# A minibinder against dihydroneopterin aldolase

The surface this binder covers, on dihydroneopterin aldolase from Rhodobacterales, is largely helical, with loops and a strand also contributing. Charged arginines lie among leucine, valine, methionine and glycine.

Target sequence: MPSAGLSLRTRVFVEGLEVQALIGVLGHEQGKAQPLLLDVELEVTSPSSDDLSQALDYRAVAQIAQELAARQTGLVEIFAQRLAVRLMGSALVHSVRVRLRKPDALAQGTAGTEVTLSRS

Starting binder, 86 residues: GNKAIILDIVVRSEDGDLLEEIVEEYDLEPLGVDDAIIKLYQIMSKYGSDAVYEVTITVIDDDGEDTRTYDSSELQDALSFLHSLL

Predicted structure:
Amino acid sequence: MPSAGLSLRTRVFVEGLEVQALIGVLGHEQGKAQPLLLDVELEVTSPSSDDLSQALDYRAVAQIAQELAARQTGLVEIFAQRLAVRLMGSALVHSVRVRLRKPDALAQGTAGTEVTLSRS
Amino acid sequence: GNKAIILDIVVRSEDGDLLEEIVEEYDLEPLGVDDAIIKLYQIMSKYGSDAVYEVTITVIDDDGEDTRTYDSSELQDALSFLHSLL
């Protein structure tokens, strides 16, 4: 019998991750890095024991974001989608939310995007 | 020849009516696999679980072509195959 009325849900997050990314569709943005600020939240399979092999390595979030940042991308939406897709490659990950801010996009305030990707 | 992925997604209604067919080619480098996965997720999200899918993935490399076809019950297998190419 499944446990009645009880469930364990585990989320891993990386907040305030800054990467210097080749991003933007404008000519002056080509070949020039800009800061992107990332908040990433992952719903993961809960570890069944206190063992590193049973947990998602959240350092992978920063590593993948840096790999993607080194390649030219036009749209922030596409950057966020690629990051989400890469993170969903782990069997431990059931959903990914990527919130991306581009602080230099506006003279005042911050513009950005948020992508959510889930297994059905 | 350059390495590529051809993604062919056929979406039908439960009654068999063709809703959409996407045939797209992606250069395997630098980010074609990523973009193919994104497209498959977009199509699955657009039509939902009630639609009937056929996904054909052809990987072309220096050694030839490898073609795989997945039905609606195998969509996670299709995604897993694409992820294995990253």

In a binder loop, Pro30 and Leu31 rest against target Arg71, and Leu31 also meets target Arg82. From the binder's first helix, Asp34 and Asp35 form salt bridges with target Arg86 and Arg82 respectively, while Ile37, Ile38 and Tyr41 together cover target Gln81, Arg82, Val85 and Leu117. His83, in the binder's second helix, lies against target Val85 and Gly89, and the binder's terminal Leu86 touches target Arg86.

All structures here are computed models, and every outcome is a prediction drawn from them rather than a measurement. Each trial makes a substitution in the incumbent, the best binder so far.

## Trial 1: glutamate in place of Ile38

With glutamate here, the design is predicted to bind far more weakly. Isoleucine lies against target Gln81 and Arg82, whereas the variant cannot be placed reliably. Partly burying a charge at a nonpolar contact is probably costly, even beside an arginine.

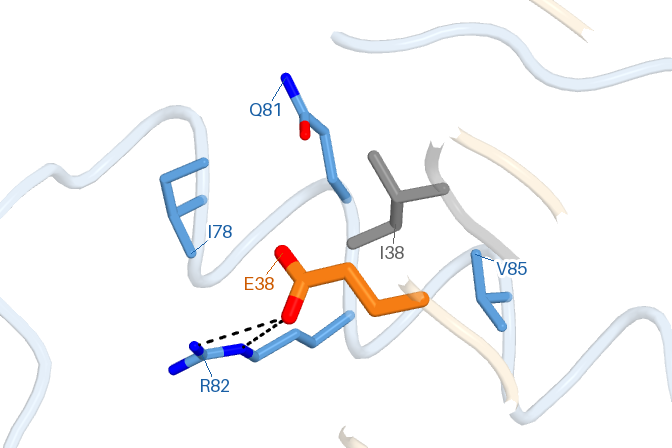
Glutamate (orange) in place of binder Ile38 (gray), with target Ile78, Gln81, Arg82 and Val85 (blue). Dashes in these pictures mark polar contacts in a single prediction; only those that persist from model to model count as bonds in the text.

## Trial 2: glutamine in place of Asp35

Glutamine sends computed binding sharply down. Its neutral amide cannot reproduce the aspartate's salt bridge with target Arg82, which may be why no dependable arrangement of the complex emerges.

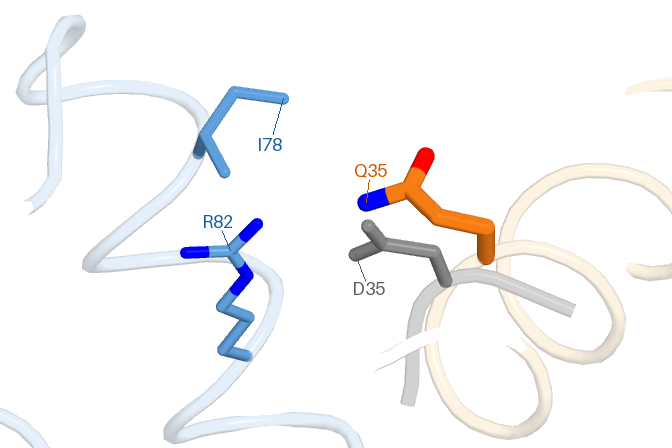
Glutamine in place of Asp35, with target Ile78 and Arg82.

## Trial 3: asparagine in place of His83

The asparagine variant is inferior by the score. Histidine covers target Val85 and Gly89, and a smaller side chain may fall short of them, although the new model is too uncertain to show this.

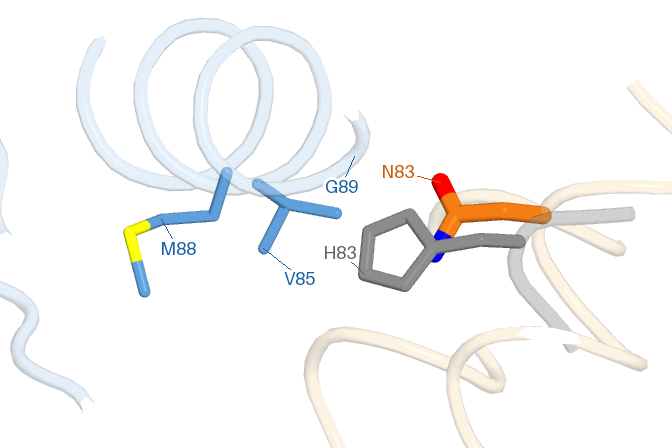
Asparagine in place of His83, with target Val85, Met88 and Gly89.

## Trial 4: phenylalanine in place of Leu31

The phenylalanine design is predicted to bind far more tightly and becomes the incumbent. The ring keeps leucine's contacts with target Arg71 and Arg82 and extends to target Leu68, while binder Asp34 settles against Arg82. A broad aromatic face plausibly suits both the leucine and the flat charged ends of the arginines.

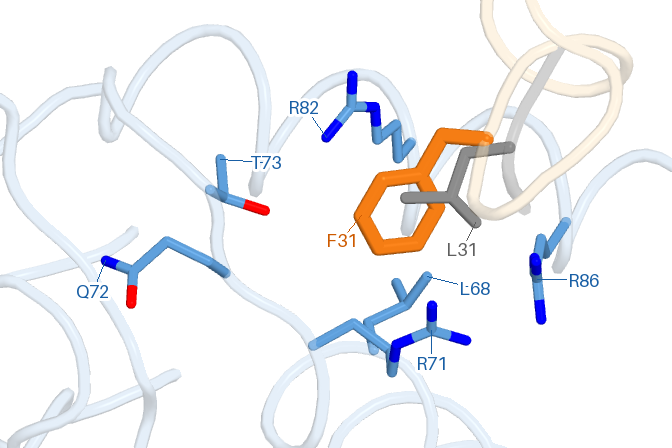
Phenylalanine in place of Leu31, with target Leu68, Arg71 and Arg82.

## Trial 5: glutamine in place of Asp35

Tried alongside Phe31, glutamine is expected to make a much weaker binder. The salt bridge with target Arg82 becomes a hydrogen bond, and binder Asp34 and Ile38 lose contact with that arginine. Binder His83 reaches target Met88, which apparently cannot offset the missing charge.

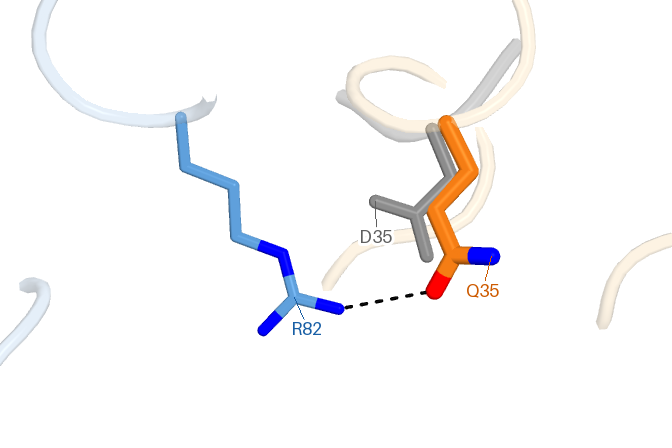
Glutamine in place of Asp35, with target Arg82.

## Trial 6: isoleucine in place of Phe31

Computed binding goes down with isoleucine. It still meets target Arg71 and Arg82 but misses Leu68, and binder Pro30 parts from Arg71. Being nonpolar seems insufficient without the ring's reach and shape.

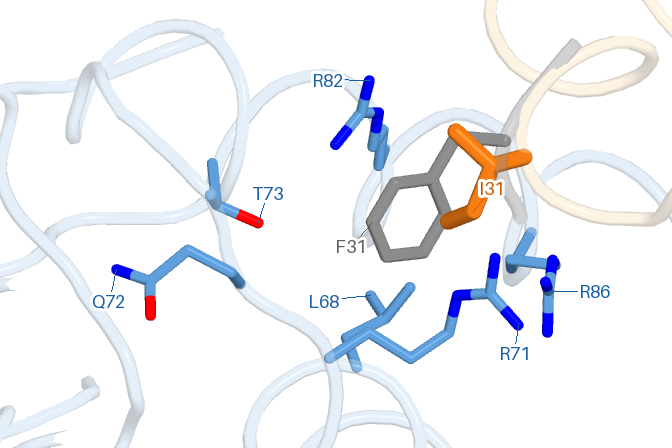
Isoleucine in place of Phe31, with target Leu68, Arg71 and Arg82.

## Trial 7: asparagine in place of His83

With asparagine introduced alongside Phe31, the design is predicted to bind worse. The side chain only grazes target Val85 and Gly89, and binder Asp34 slips off target Arg82. Asparagine appears too small to cover histidine's patch.

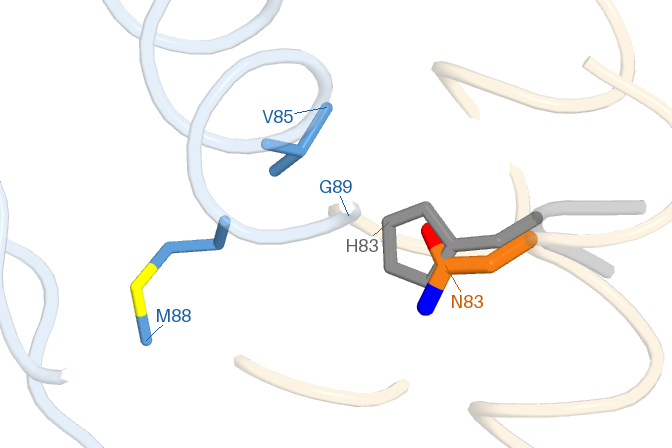
Asparagine in place of His83, with target Val85, Met88 and Gly89.

## Trial 8: histidine in place of Phe31

Histidine is far inferior by the score. It stays against target Arg71 and Arg82 and hydrogen-bonds to Arg82 and the target's Gln72 backbone, while the backbone of binder Pro30 bonds to Arg71. Contact with target Leu68 is lost, however. Hydrogen bonds, which must compete with water, probably repay little of that nonpolar burial.

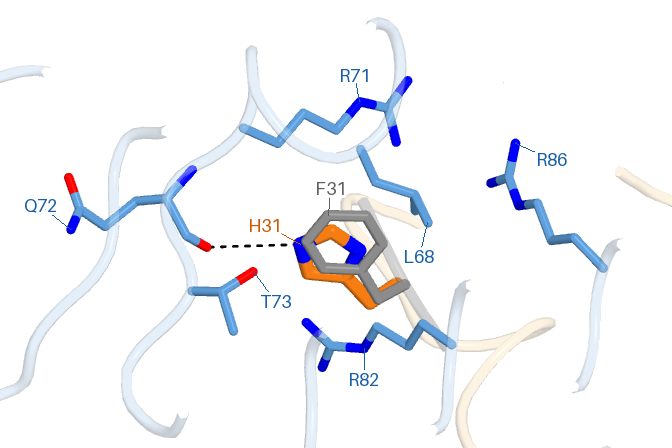
Histidine in place of Phe31, with target Leu68, Arg71, Gln72 and Arg82.

## Trial 9: glutamate in place of Asp34

Glutamate leaves computed binding about level, and the incumbent stays. The longer acid retains the contact with target Arg82 and the salt bridge with target Arg86, and now also lies along Arg86. Either length seems to deliver the charge adequately.

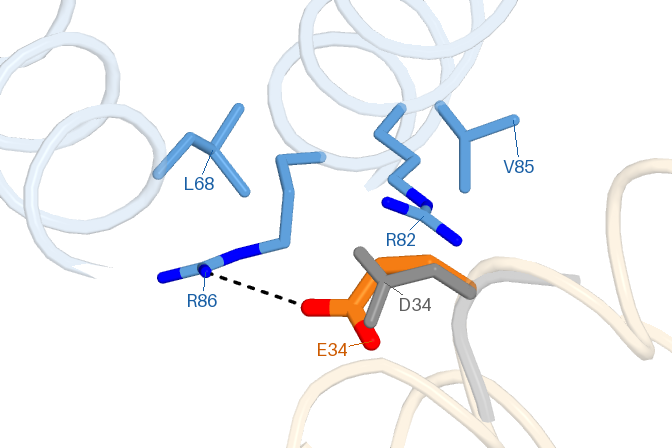
Glutamate in place of Asp34, with target Arg82, Val85 and Arg86.

## Trial 10: tryptophan in place of Leu86

The tryptophan variant is predicted to bind about equally well and is not kept. It adds target Val85 to leucine's contact with target Arg86. Extra contact may be worth little at a chain end, which is often mobile.

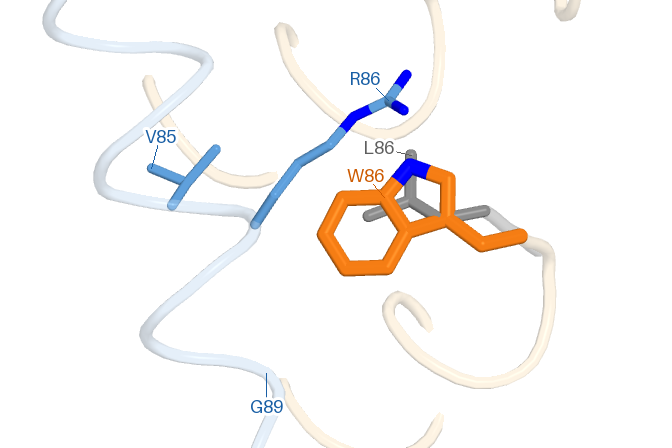
Tryptophan in place of binder Leu86, with target Val85, Arg86 and Gly89.

## Trial 11: leucine in place of Pro30

A weaker binder is expected with leucine. Proline rests on target Arg71, which leucine scarcely reaches. The rigid proline ring may also hold the loop in a useful shape.

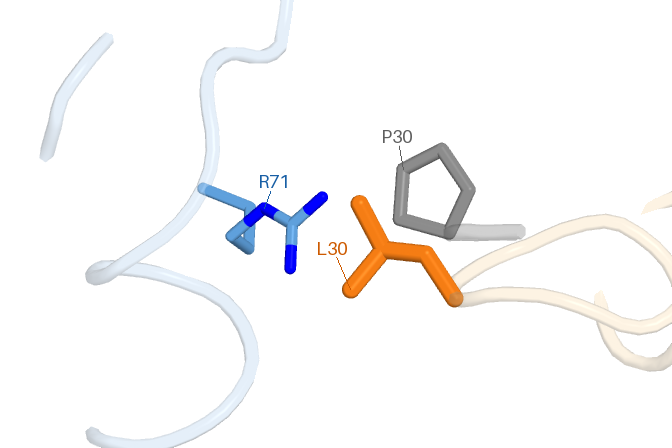
Leucine in place of Pro30, with target Arg71.

## Trial 12: phenylalanine in place of His83

Phenylalanine here lowers computed binding. It keeps histidine's contacts with target Val85 and Gly89 and adds Met88, while binder Asp34 loses touch with target Arg82. These contacts do not clearly explain the decline.

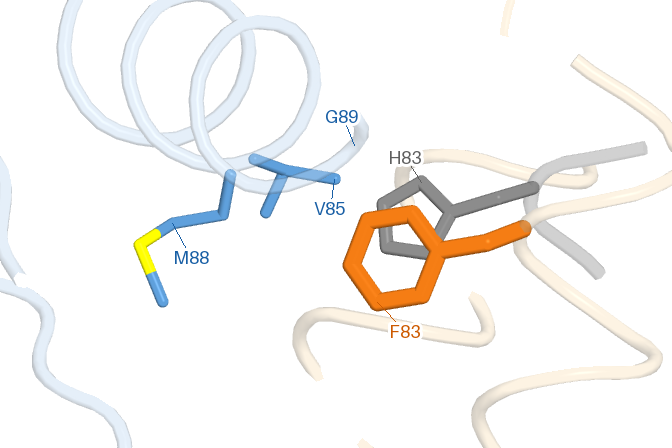
Phenylalanine in place of His83, with target Val85, Met88 and Gly89.

## Trial 13: serine in place of Phe31

The serine variant is predicted to bind far worse. Serine gives up target Leu68 and Arg71 and merely brushes Arg82, presumably leaving the ring's space unfilled. A new hydrogen bond from binder Gln76 to target Arg119 does not rescue it.

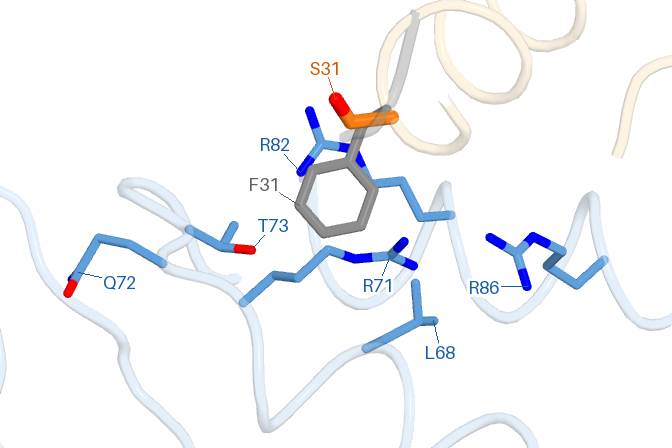
Serine in place of Phe31, with target Leu68, Arg71 and Arg82.

## Trial 14: phenylalanine in place of Tyr41

By the score, phenylalanine is about equal to tyrosine, which is retained. Either ring lies against target Leu117, suggesting that the hydroxyl is dispensable. A salt bridge appears between binder Glu29 and target Arg71 without evident net benefit.

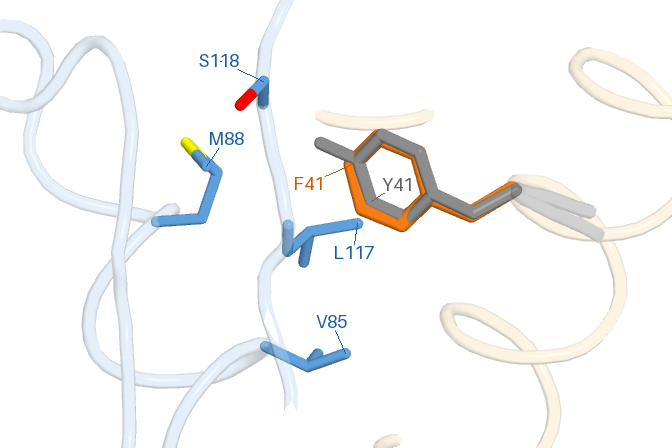
Phenylalanine in place of Tyr41, with target Val85, Met88 and Leu117.

## Trial 15: methionine in place of Ile37

Computed binding goes up with methionine, and this design becomes the incumbent. Like isoleucine, it touches target Val85. Elsewhere, binder Asp34 closes against target Arg86, binder His83 hydrogen-bonds to that arginine's backbone, and binder Gln76 bonds to target Arg119. The flexible, unbranched side chain may let both binder helices seat better.

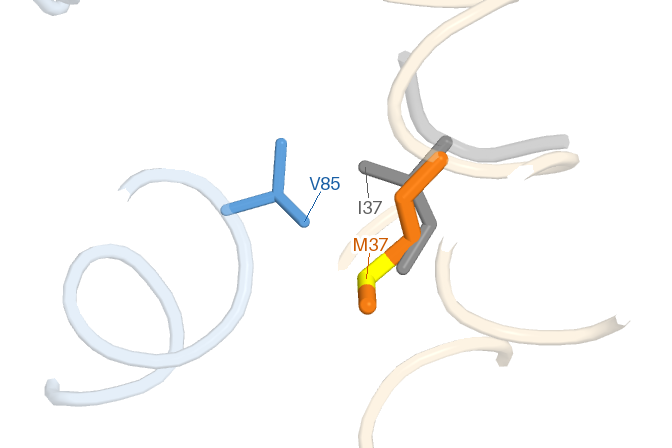
Methionine in place of Ile37, with target Val85.

## Trial 16: glutamine in place of Tyr41

With glutamine, the design is expected to be a far weaker binder. In the incumbent, tyrosine spans target Val85 and Leu117, but glutamine reaches only Leu117. A polar amide is probably a poor cover for this hydrocarbon surface.

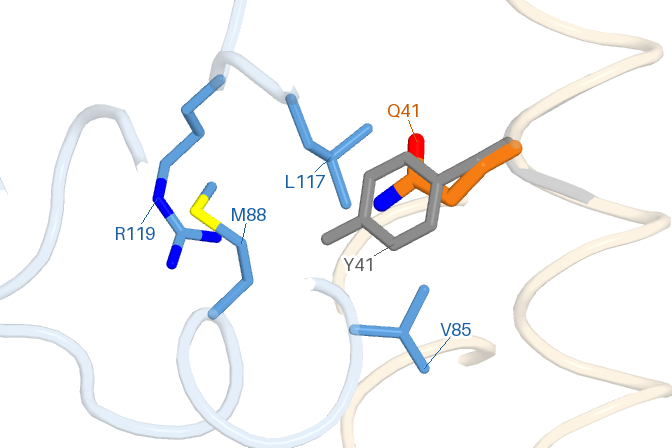
Glutamine in place of Tyr41, with target Val85, Met88, Leu117 and Arg119.

## Trial 17: tryptophan in place of Asp35

Tryptophan brings computed binding steeply down. The charge that pairs with target Arg82 is gone, and the binder's placement becomes uncertain. Bulk may contribute, but lost charge is what this substitution shares with glutamine at the same position.

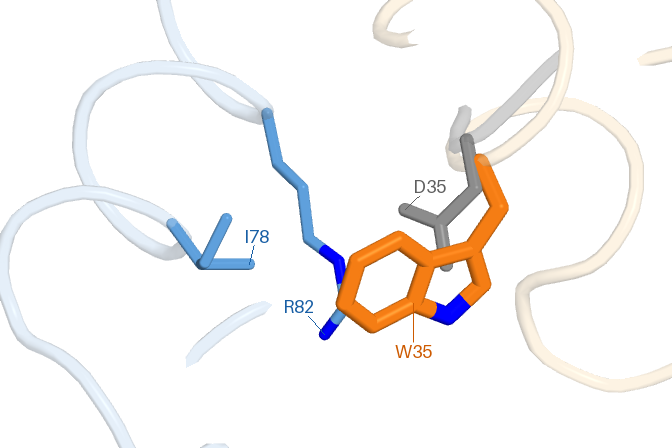
Tryptophan in place of Asp35, with target Ile78 and Arg82.

## What this target wants from a binder

The best design carries phenylalanine in place of Leu31 and methionine in place of Ile37. It is predicted to bind far better than the starting binder, and its interface is modeled with confidence.

Final sequence: GNKAIILDIVVRSEDGDLLEEIVEEYDLEPFGVDDAMIKLYQIMSKYGSDAVYEVTITVIDDDGEDTRTYDSSELQDALSFLHSLL

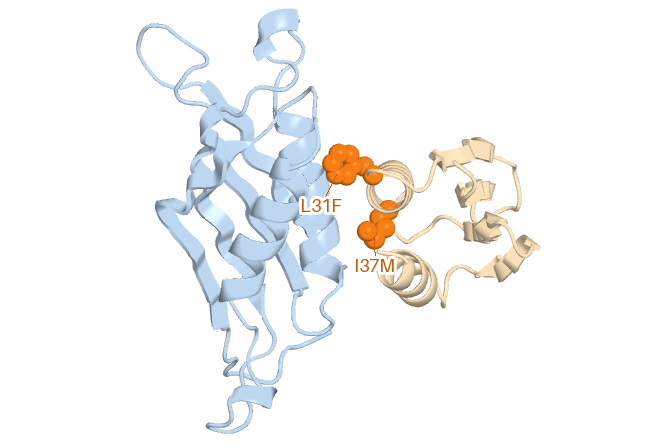
The final complex, with the target pale blue, the binder pale orange, and binder Phe31 and Met37 as orange spheres.

Around the target's arginines, the predictions favor charge pairing combined with nonpolar cover. Binder position 31 does best with phenylalanine, which reaches target Leu68 as well as Arg71 and Arg82, with proline beside it at 30. Position 35 calls for aspartate against target Arg82, and position 38 for a nonpolar side chain such as isoleucine. Either acid serves at 34, opposite target Arg86.

Over target Val85, Gly89 and Leu117, the predictions favor methionine at binder position 37, an aromatic ring at 41 and histidine at 83. They weigh against neutralizing position 35, putting an acid at 38, or placing smaller or more polar side chains at 31 and 41. They also give no reason to add bulk merely for extra contact, which brings no predicted gain at binder position 86 and a predicted loss at 83.